Fitting a nanobody to an acidic patch on an alpha/beta hydrolase-like protein

Carboxylates are awkward to bind: covering one strips away its water, and the binder has to offer something in return. This site, on a KANL3/Tex30 alpha/beta hydrolase-like domain-containing protein from Candidatus Woesebacteria, mixes many acidic side chains with a few lysines and hydrophobic groups.

Target sequence: MNLILLGGNGVDNKDWIEEIELILKPYFKSTQIQYYDHWKSGTELINLNKEVDKLIKNINLKAKYIIFAKSVGSLVATKAIFDEKILPIKCFFVGVPVHWAYKHNFDINKWFKNLKVPLTIIQHTNDPITSAKELKIFLKAEGVINYNLVEWPGNDHFYKELDRIKTFVINTAK

Starting nanobody: QVQLQESGGGLVQPGGSLRLSCAASGTSSSVFITGWYRQAPGKERELVASISWRGRLHYAESVEGRFTISRDNVKNTLYLQMNSLKPEDTAMYYCRDSSFDSWGQGTQVTVSS

A model of the two together, with the target as the first chain:
């Protein structure tokens, strides 16, 4: 099983997603991080369309793969699925950023609408971008039924529980 | 809940130096200030420098060699030492906290003769 890793918007998420890759690498056939262009150019915001196009050029679409995505990475994944450019076996999302997407005019409702790819989502109870309760309401409103929302205690959007995330992904990727 | 405050901006001549500070008021241990951004009038906000939780540094090409980011984890304060300042460094400078994805109010840096 191949693993595709998509980090959050800020360049500080580069280290976060690299640490996740490092601890997951022994448990997957291959692992691959998408390094966003704006992490190098220095603009604040991801260019979502360009990152989706880059994603499909850089992955083996004929192999079986799982997507692991942090925050904004979930927008890359869901837009790519919505555009019918990728079809992962399942997705693991950490900290889905509904209100951040609204603030920056990303059409997250459209990309999640009737999403059928199996989702496992880890969300802090009081994530300041989107609480677990708000996320559950969002998923139901958009007709997402094939999901497992895993609520962890917490009030931040950083998600420092890397070993716990690793154990959870390993146990549920089977 | 998290309030960030930048300080240390001002008017300076080309070639001068400034040191910016960013601190959280009423700080909890979960606040994690990771980066400096700037925005000039009519432009998008851009990354200036960041420091990861493991202490890895990242600088925009336009400032590398002139600016130094550092963090005092005891005081939970982020610093930006700006040397050899140029007119193109004129902007509002903001700090960012990764734990809450929050921003400060900004501090103005103006480089003009």
């Amino acid at each position: 099983m191949n693993l595709i890793l998509l980090g959050g918007n800020g360049v500080d998420n580069k280290d976060w997603i690299e640490e996740i890759e490092l601890i997951l690498k022994p448990y997957f056939k291959s692992t691959q991080i998408q390094y966003y262009d704006h992490w190098k150019s220095g603009t604040e915001l991801i260019n979502l369309n360009k990152e989706v196009d880059k994603l499909i050029k850089n992955i083996n679409l004929k192999a079986k793969y799982i997507i692991f995505a942090k925050s904004v990475g979930s927008l890359v994944a869901t837009k790519a699925i919505f555009d019918e450019k990728i079809l992962p076996i399942k997705c693991f999302f950490v900290g889905v950023p509904v209100h951040w997407a609204y603030k920056h005019n990303f059409d997250i409702n459209k990309w999640f609408k009737n999403l059928k790819v199996p989702l496992t989502i880890i969300q802090h109870t009081n994530d300041p971008i989107t609480s677990a309760k708000e996320l559950k309401i969002f998923l139901k409103a958009e007709g997402v039924i094939n999901y497992n929302l895993v609520e962890w205690p917490g009030n931040d959007h950083f998600y420092k529980e890397l070993d716990r995330i690793k154990t959870f992904v390993i146990n549920t990727a089977k | 809940q998290v309030q960030l405050q930048e300080s240390g901006g001002g008017l300076v001549q080309p070639g001068g130096s400034l040191r910016l500070s960013c601190a959280a008021s009423g700080t909890s241990s979960s606040v994690f200030i990771t980066g400096w951004y700037r925005q000039a009038p009519g432009k998008e906000r851009e990354l200036v420098a960041s420091i990861s939780w493991r202490g890895r540094l990242h600088y925009a090409e336009s400032v590398e060699g002139r600016f130094t980011i550092s963090r005092d984890n005891v005081k939970n304060t982020l610093y930006l030492q700006m040397n050899s300042l140029k007119p193109e460094d004129t902007a509002m400078y903001y700090c960012r906290d990764s734990s809450f994805d929050s921003w400060g109010q900004g501090t103005q840096v103006t480089v003009s003769s």

The structures are models, and every effect on binding is calculated rather than measured. Residues are numbered sequentially along each chain, without an antibody numbering scheme. Each nanobody mutant is built from and compared with the reference, the leading design at that point, beginning with the sequence above.

1. Q: What does D101Y do in CDR3? A: Computed binding goes down, so the reference stays. The aspartate only grazes target W100 and I129, whereas tyrosine hydrogen-bonds to target N13 and rests against H157. These added contacts do not explain the loss.

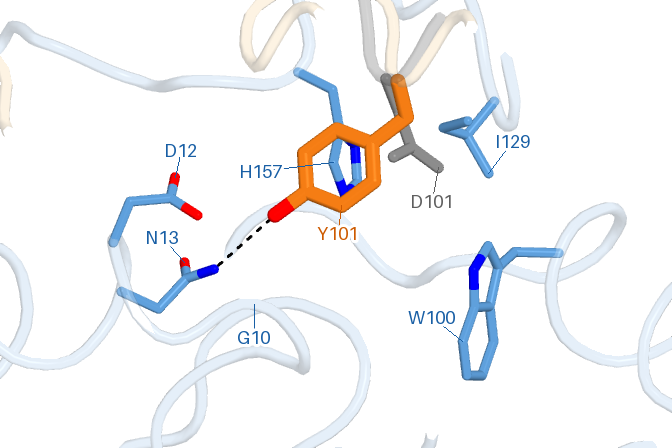
D101Y near target N13, W100, I129 and H157, with the old side chain gray, the new one orange and target residues blue. Throughout, dashed lines are the polar contacts of just the one model drawn; the text follows the consensus of the predictions, so the two can differ.

2. Q: How does S52N/S98A, in CDR2 and CDR3, fare? A: The calculation favors it, and it becomes the reference. Asparagine keeps the hydrogen bond that serine made to target D15, while alanine gives up the one to target D12. Binder W53 gains contact with target D15 and W16 and leaves L162. That reseating may help, but neither replacement can be credited alone.

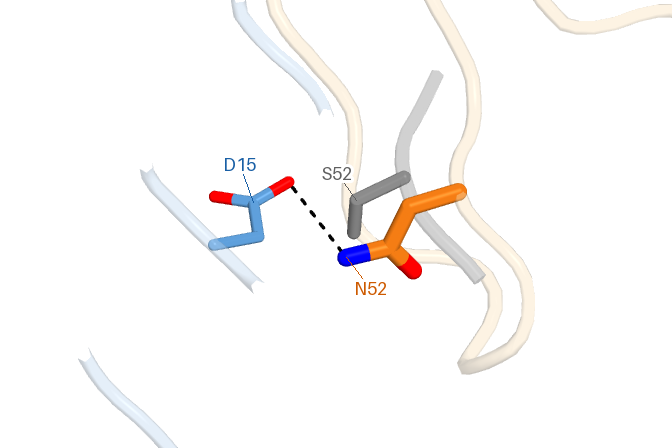
S52N beside target D15.

3. Q: What follows from R56H in CDR2 with R96L/A98G in CDR3? A: This mutant is strongly disfavored by the calculation and is dropped. In the reference, binder R56 forms salt bridges with target D15 and E18, R96 pairs with target D12, and A98 brushes D12. The mutant cannot be placed reliably on the target. Removing two positive charges opposite an acidic surface is a plausible cause, though glycine may also loosen the loop.

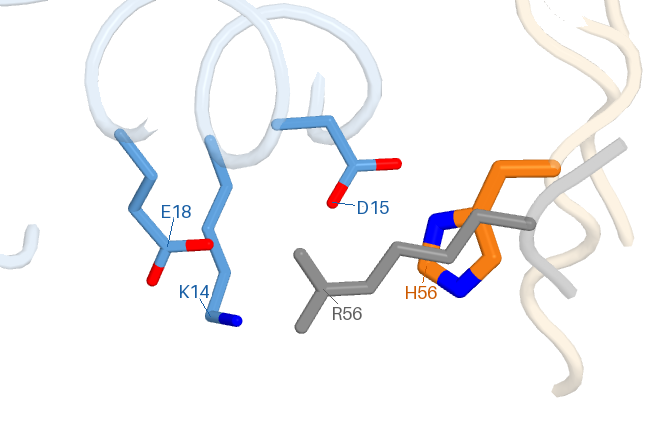
R56H with target K14, D15 and E18.

4. Q: What about S30R/H58Y, in CDR1 and CDR2? A: It is expected to be a much weaker binder and is set aside. Arginine trades serine's marginal contact with target N155 for a hydrogen bond to the target N126 backbone. Tyrosine still hydrogen-bonds to target D15 but lacks histidine's close fit against V11 and D15. That lost packing may contribute.

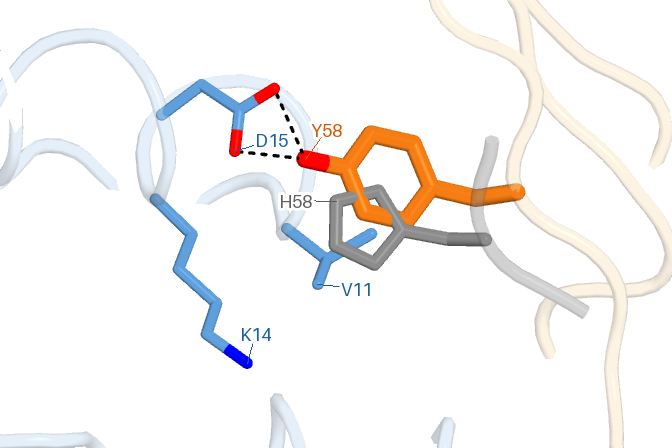
H58Y with target V11, K14 and D15.

5. Q: How does the site respond to S50R/A98L, in CDR2 and CDR3? A: Computed binding falls sharply, and the reference stands. The original small side chains sit at the edge of contact with target V11 and D12, respectively. With both enlarged, the model finds no dependable binding arrangement. Crowding is a reasonable guess, but there are no new contacts to inspect.

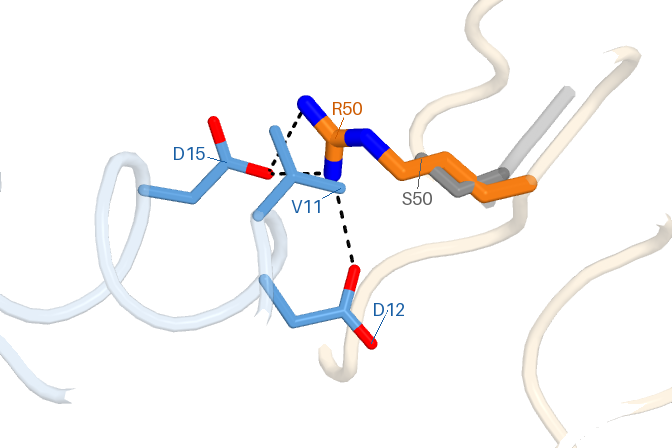
S50R near target V11, D12 and D15.

6. Q: What is the effect of F32L/D101V, in CDR1 and CDR3? A: The calculation disfavors the pair heavily, so it is not kept. Leucine meets target F158 just as phenylalanine did. Valine loses the aspartate's hydrogen bond to target W100, instead touching I129 and making a backbone hydrogen bond with target K103. Binder F100 also leaves target P128, suggesting that CDR3 shifts unfavorably.

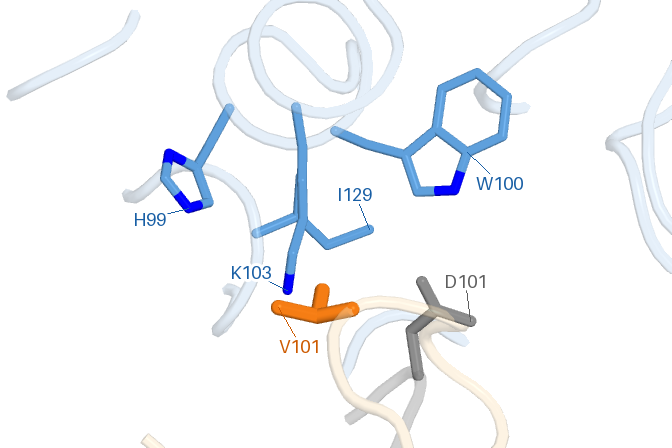
D101V among target H99, W100, K103 and I129.

7. Q: What happens with F100T in CDR3? A: This mutant is expected to be a stronger binder and takes over as the reference. Threonine retains the contact with target P128, so an aromatic ring appears unnecessary. Binder D101 loses its hydrogen bond to target W100, but S29 and S30 in CDR1 both gain hydrogen bonds to target N155. The smaller residue may let CDR1 settle closer.

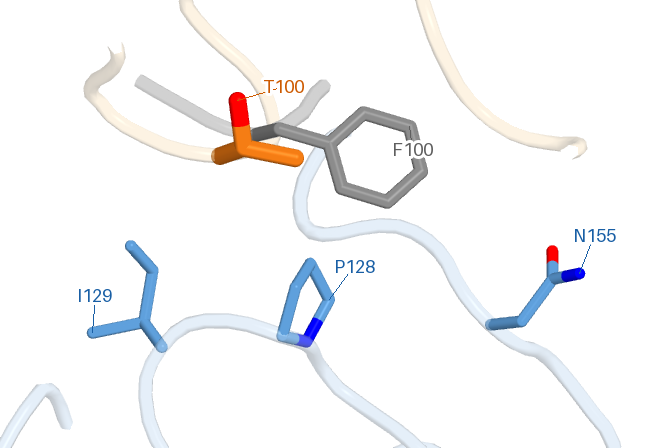
F100T with target P128, I129 and N155.

8. Q: How does S30N/S50V/S99M, spanning all three CDRs, compare? A: Computed binding drops, and the mutant is discarded. Asparagine loses serine's hold on target N155 and D156, while valine, like the serine before it, hardly reaches target V11. Methionine lies against target D156 and F158 but forfeits the hydrogen bond to the H157 backbone. The extra nonpolar surface seems not to repay the lost polar contacts.

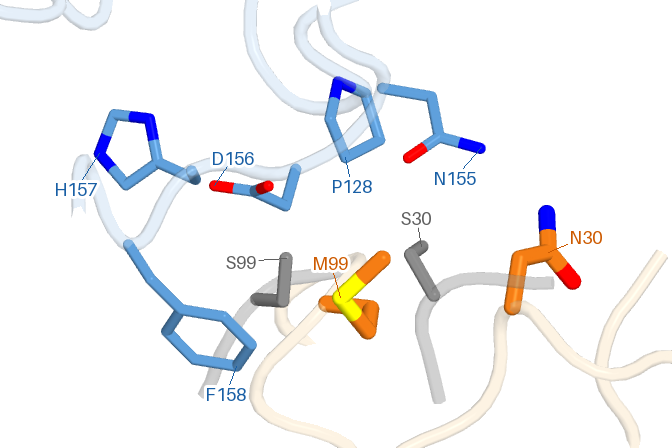
S99M and S30N with target P128, N155, D156, H157 and F158.

9. Q: What does T34V do in CDR1? A: It is disfavored by the calculation, leaving the reference unchanged. Valine is nearly the same shape as threonine, yet it loses contact with target F158. Hydrogen bonds from binder S29 to target N155 and binder S99 to target H157 also vanish, although other contacts form. The threonine hydroxyl may help position the loops.

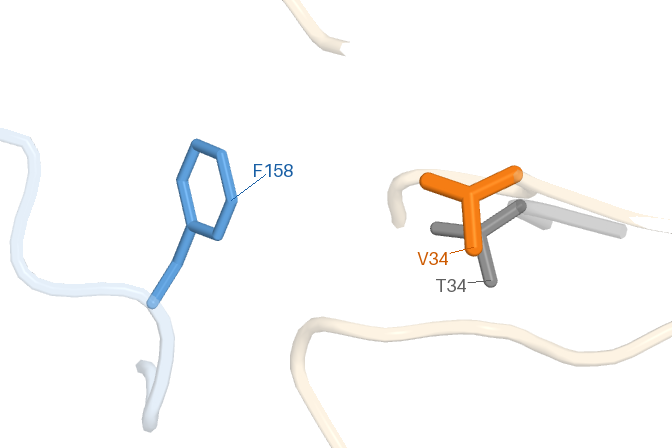
T34V beside target F158.

10. Q: What comes of F32L/R56K/D101L, one replacement in each CDR? A: Computed binding goes up, and all three pass into the new reference. Binder L32 keeps the contact with target F158. Where R56 had come to only skim target D15, lysine forms a salt bridge, despite the like charge of nearby target K14. Binder L101 gives up the aspartate's salt bridge to target K103 but nestles against W100, I129 and H157, a surface that plausibly suits leucine. F32L also appears in mutant 6, so its partners probably matter, though the reference has changed in between.

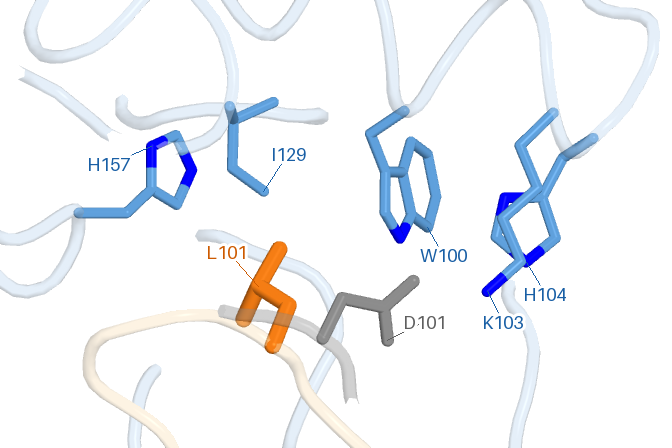
D101L among target W100, K103, H104, I129 and H157.

11. Q: How does L32V/L101I, in CDR1 and CDR3, behave? A: A weaker binder is expected, and both leucines stay. Valine no longer reaches target F158, and isoleucine keeps target I129 and H157 but loses W100. Both new side chains branch next to the backbone, which suggests that reach and shape matter beyond hydrophobicity.

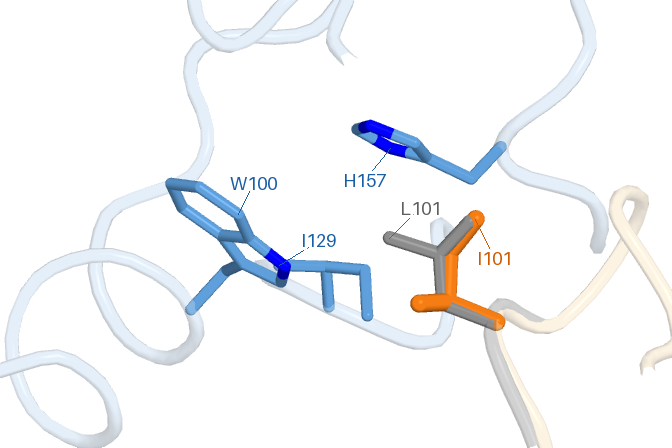
L101I with target W100, I129 and H157.

12. Q: What does the calculation make of S99D in CDR3? A: It disfavors the replacement by a wide margin, so serine remains. The backbone-to-backbone hydrogen bond with target H157 disappears, and the aspartate lies against target P128, which binder T100 no longer touches. Binder L101 loses target H157 too. The loop seems to slip out of position, perhaps because the new carboxylate is unwelcome near target D156.

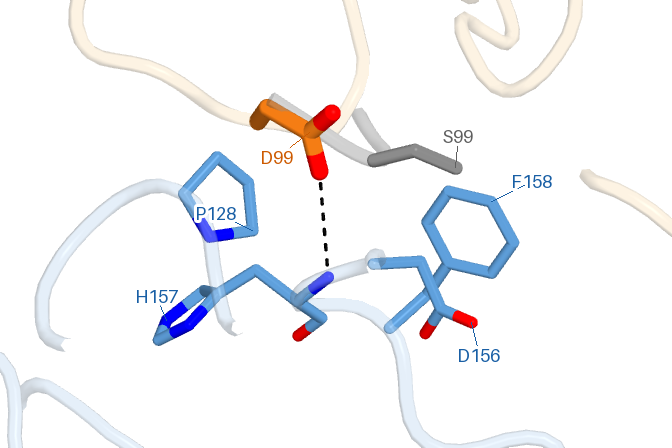
S99D with target P128, D156, H157 and F158.

13. Q: What is the result of H58Y/A98S, in CDR2 and CDR3? A: Computed binding declines, and neither replacement is adopted. Serine keeps alanine's contact with target F158 and adds a hydrogen bond to D12. Tyrosine, however, abandons histidine's contacts with target V11 and D15 and only grazes W39. As in mutant 4, the larger ring appears to fit poorly.

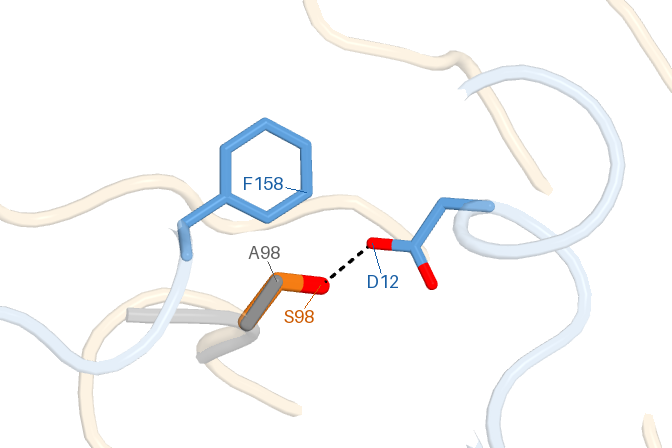
A98S with target D12 and F158.

14. Q: Where does S29K/W53T, in CDR1 and CDR2, land? A: It is expected to bind far more weakly and goes no further. Serine was only marginally in touch with target N155, and lysine finds no lasting partner. Tryptophan spanned target D15, W16, E19 and F158, while threonine merely brushes K160. Losing the broad indole surface is the likelier cause, though it is not tested alone.

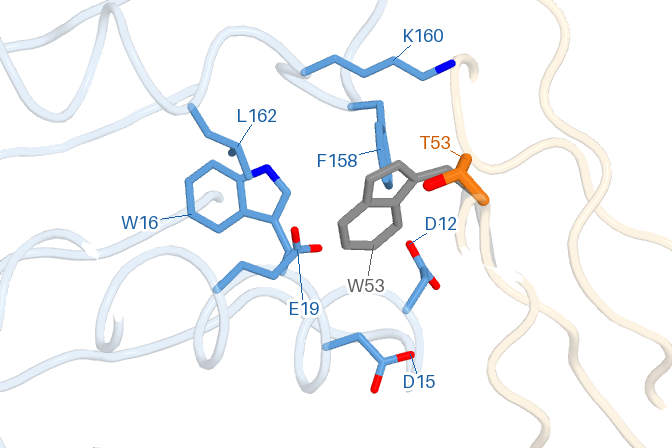
W53T with target D15, W16, E19, F158 and K160.

15. Q: What do R54Y in CDR2 and T100L in CDR3 do together? A: Computed binding goes down steeply, so the reference is retained. Tyrosine cannot replace arginine's salt bridge to target E19, and leucine loses threonine's contact with target P128. Binder W53 also slides off target D15 and W16. Size alone does not explain the lost P128 contact, since phenylalanine could make it.

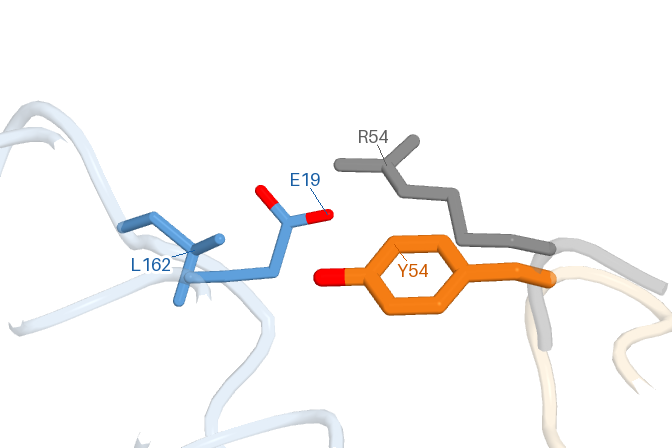
R54Y with target E19 and L162.

16. Q: How about S30L in CDR1 with A98L/L101Y in CDR3? A: The combination is strongly disfavored by the calculation and is left behind. Binder L30 loses serine's hydrogen bond to target N155 and its contact with D156. Binder L98 adds target D12 to its F158 contact, possibly covering a carboxylate without compensation. Binder Y101 hydrogen-bonds to target N13, as in mutant 1, but gives up I129.

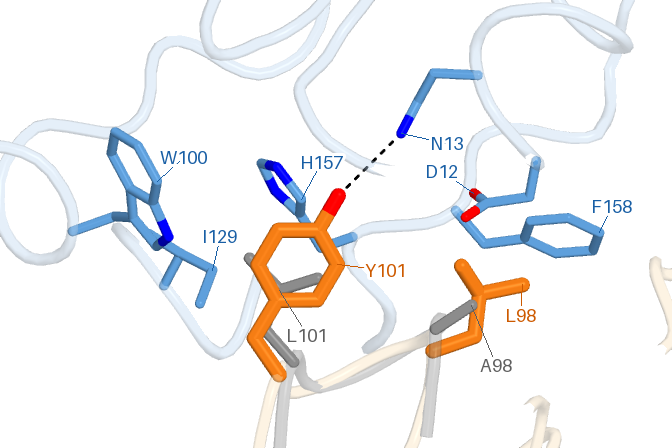
L101Y and A98L with target D12, N13, W100, I129, H157 and F158.

17. Q: What does H58R/A98S, in CDR2 and CDR3, change? A: Computed binding is about level, and the reference stays. Arginine keeps histidine's contact with target V11 and exchanges the hydrogen bond to D15 for a salt bridge, though close to positive K14. Serine trades target F158 for a hydrogen bond to D12. Mutant 13 differs only at position 58, so the calculation prefers arginine to tyrosine there.

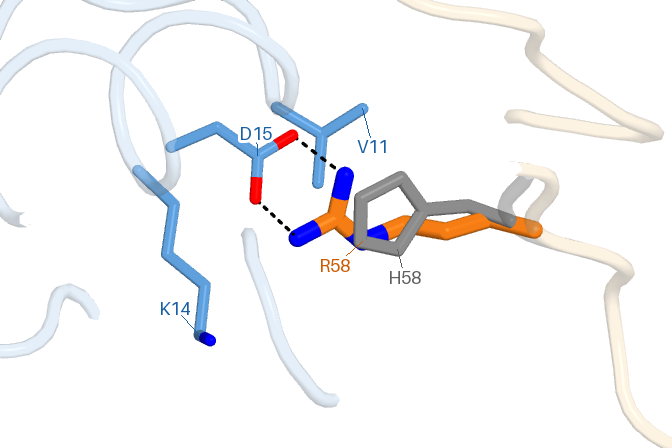
H58R with target V11, K14 and D15.

The best design overall is mutant 10, carrying F32L/S52N/R56K/S98A/F100T/D101L. It has a confidently modelled interface and is expected to be a much stronger binder than the starting nanobody.

Final sequence: QVQLQESGGGLVQPGGSLRLSCAASGTSSSVLITGWYRQAPGKERELVASINWRGKLHYAESVEGRFTISRDNVKNTLYLQMNSLKPEDTAMYYCRDASTLSWGQGTQVTVSS

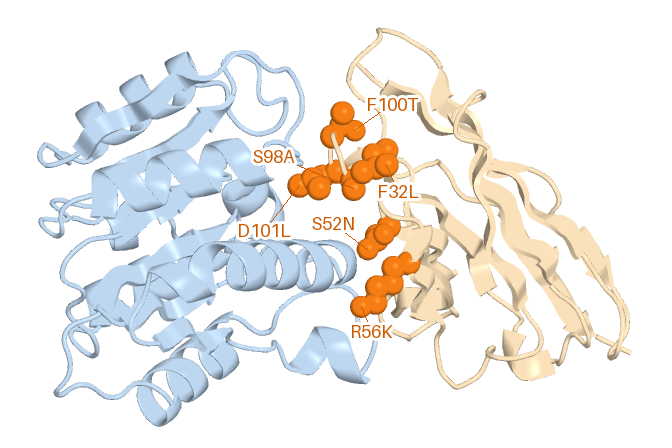
The final complex, with the target pale blue, the binder pale orange and side chains that differ from the start as orange spheres.

What does this target want from a binder? At its acidic helix, the predictions favor hydrogen-bond donors and positive charges: binder N52, K56 and H58 around target D15, and R54 opposite target E19, with the broad ring of W53 covering target W16 and F158. Arginine is tolerated at binder position 58, at least alongside serine at 98. The nanobody framework, never varied here, holds target E44 through Y37, R45 and W103, and target V11 and G42 through L47.

Elsewhere, the predictions favor modest side chains on the binder: S30 at target N155, threonine at 34, alanine or serine at 98, S99 with its backbone paired to target H157, and T100 against target P128. Leucine suits position 32, against target F158, and position 101, against target W100, I129 and H157.

The clearest replacements to avoid, each tested alone, are aspartate at 99, valine at 34 and, in the starting design, tyrosine at 101. Evidence from combined replacements also argues against tyrosine at 58, bulk at 30 or 98, shrinking W53, and stripping positive charge from the face that meets the target's carboxylates.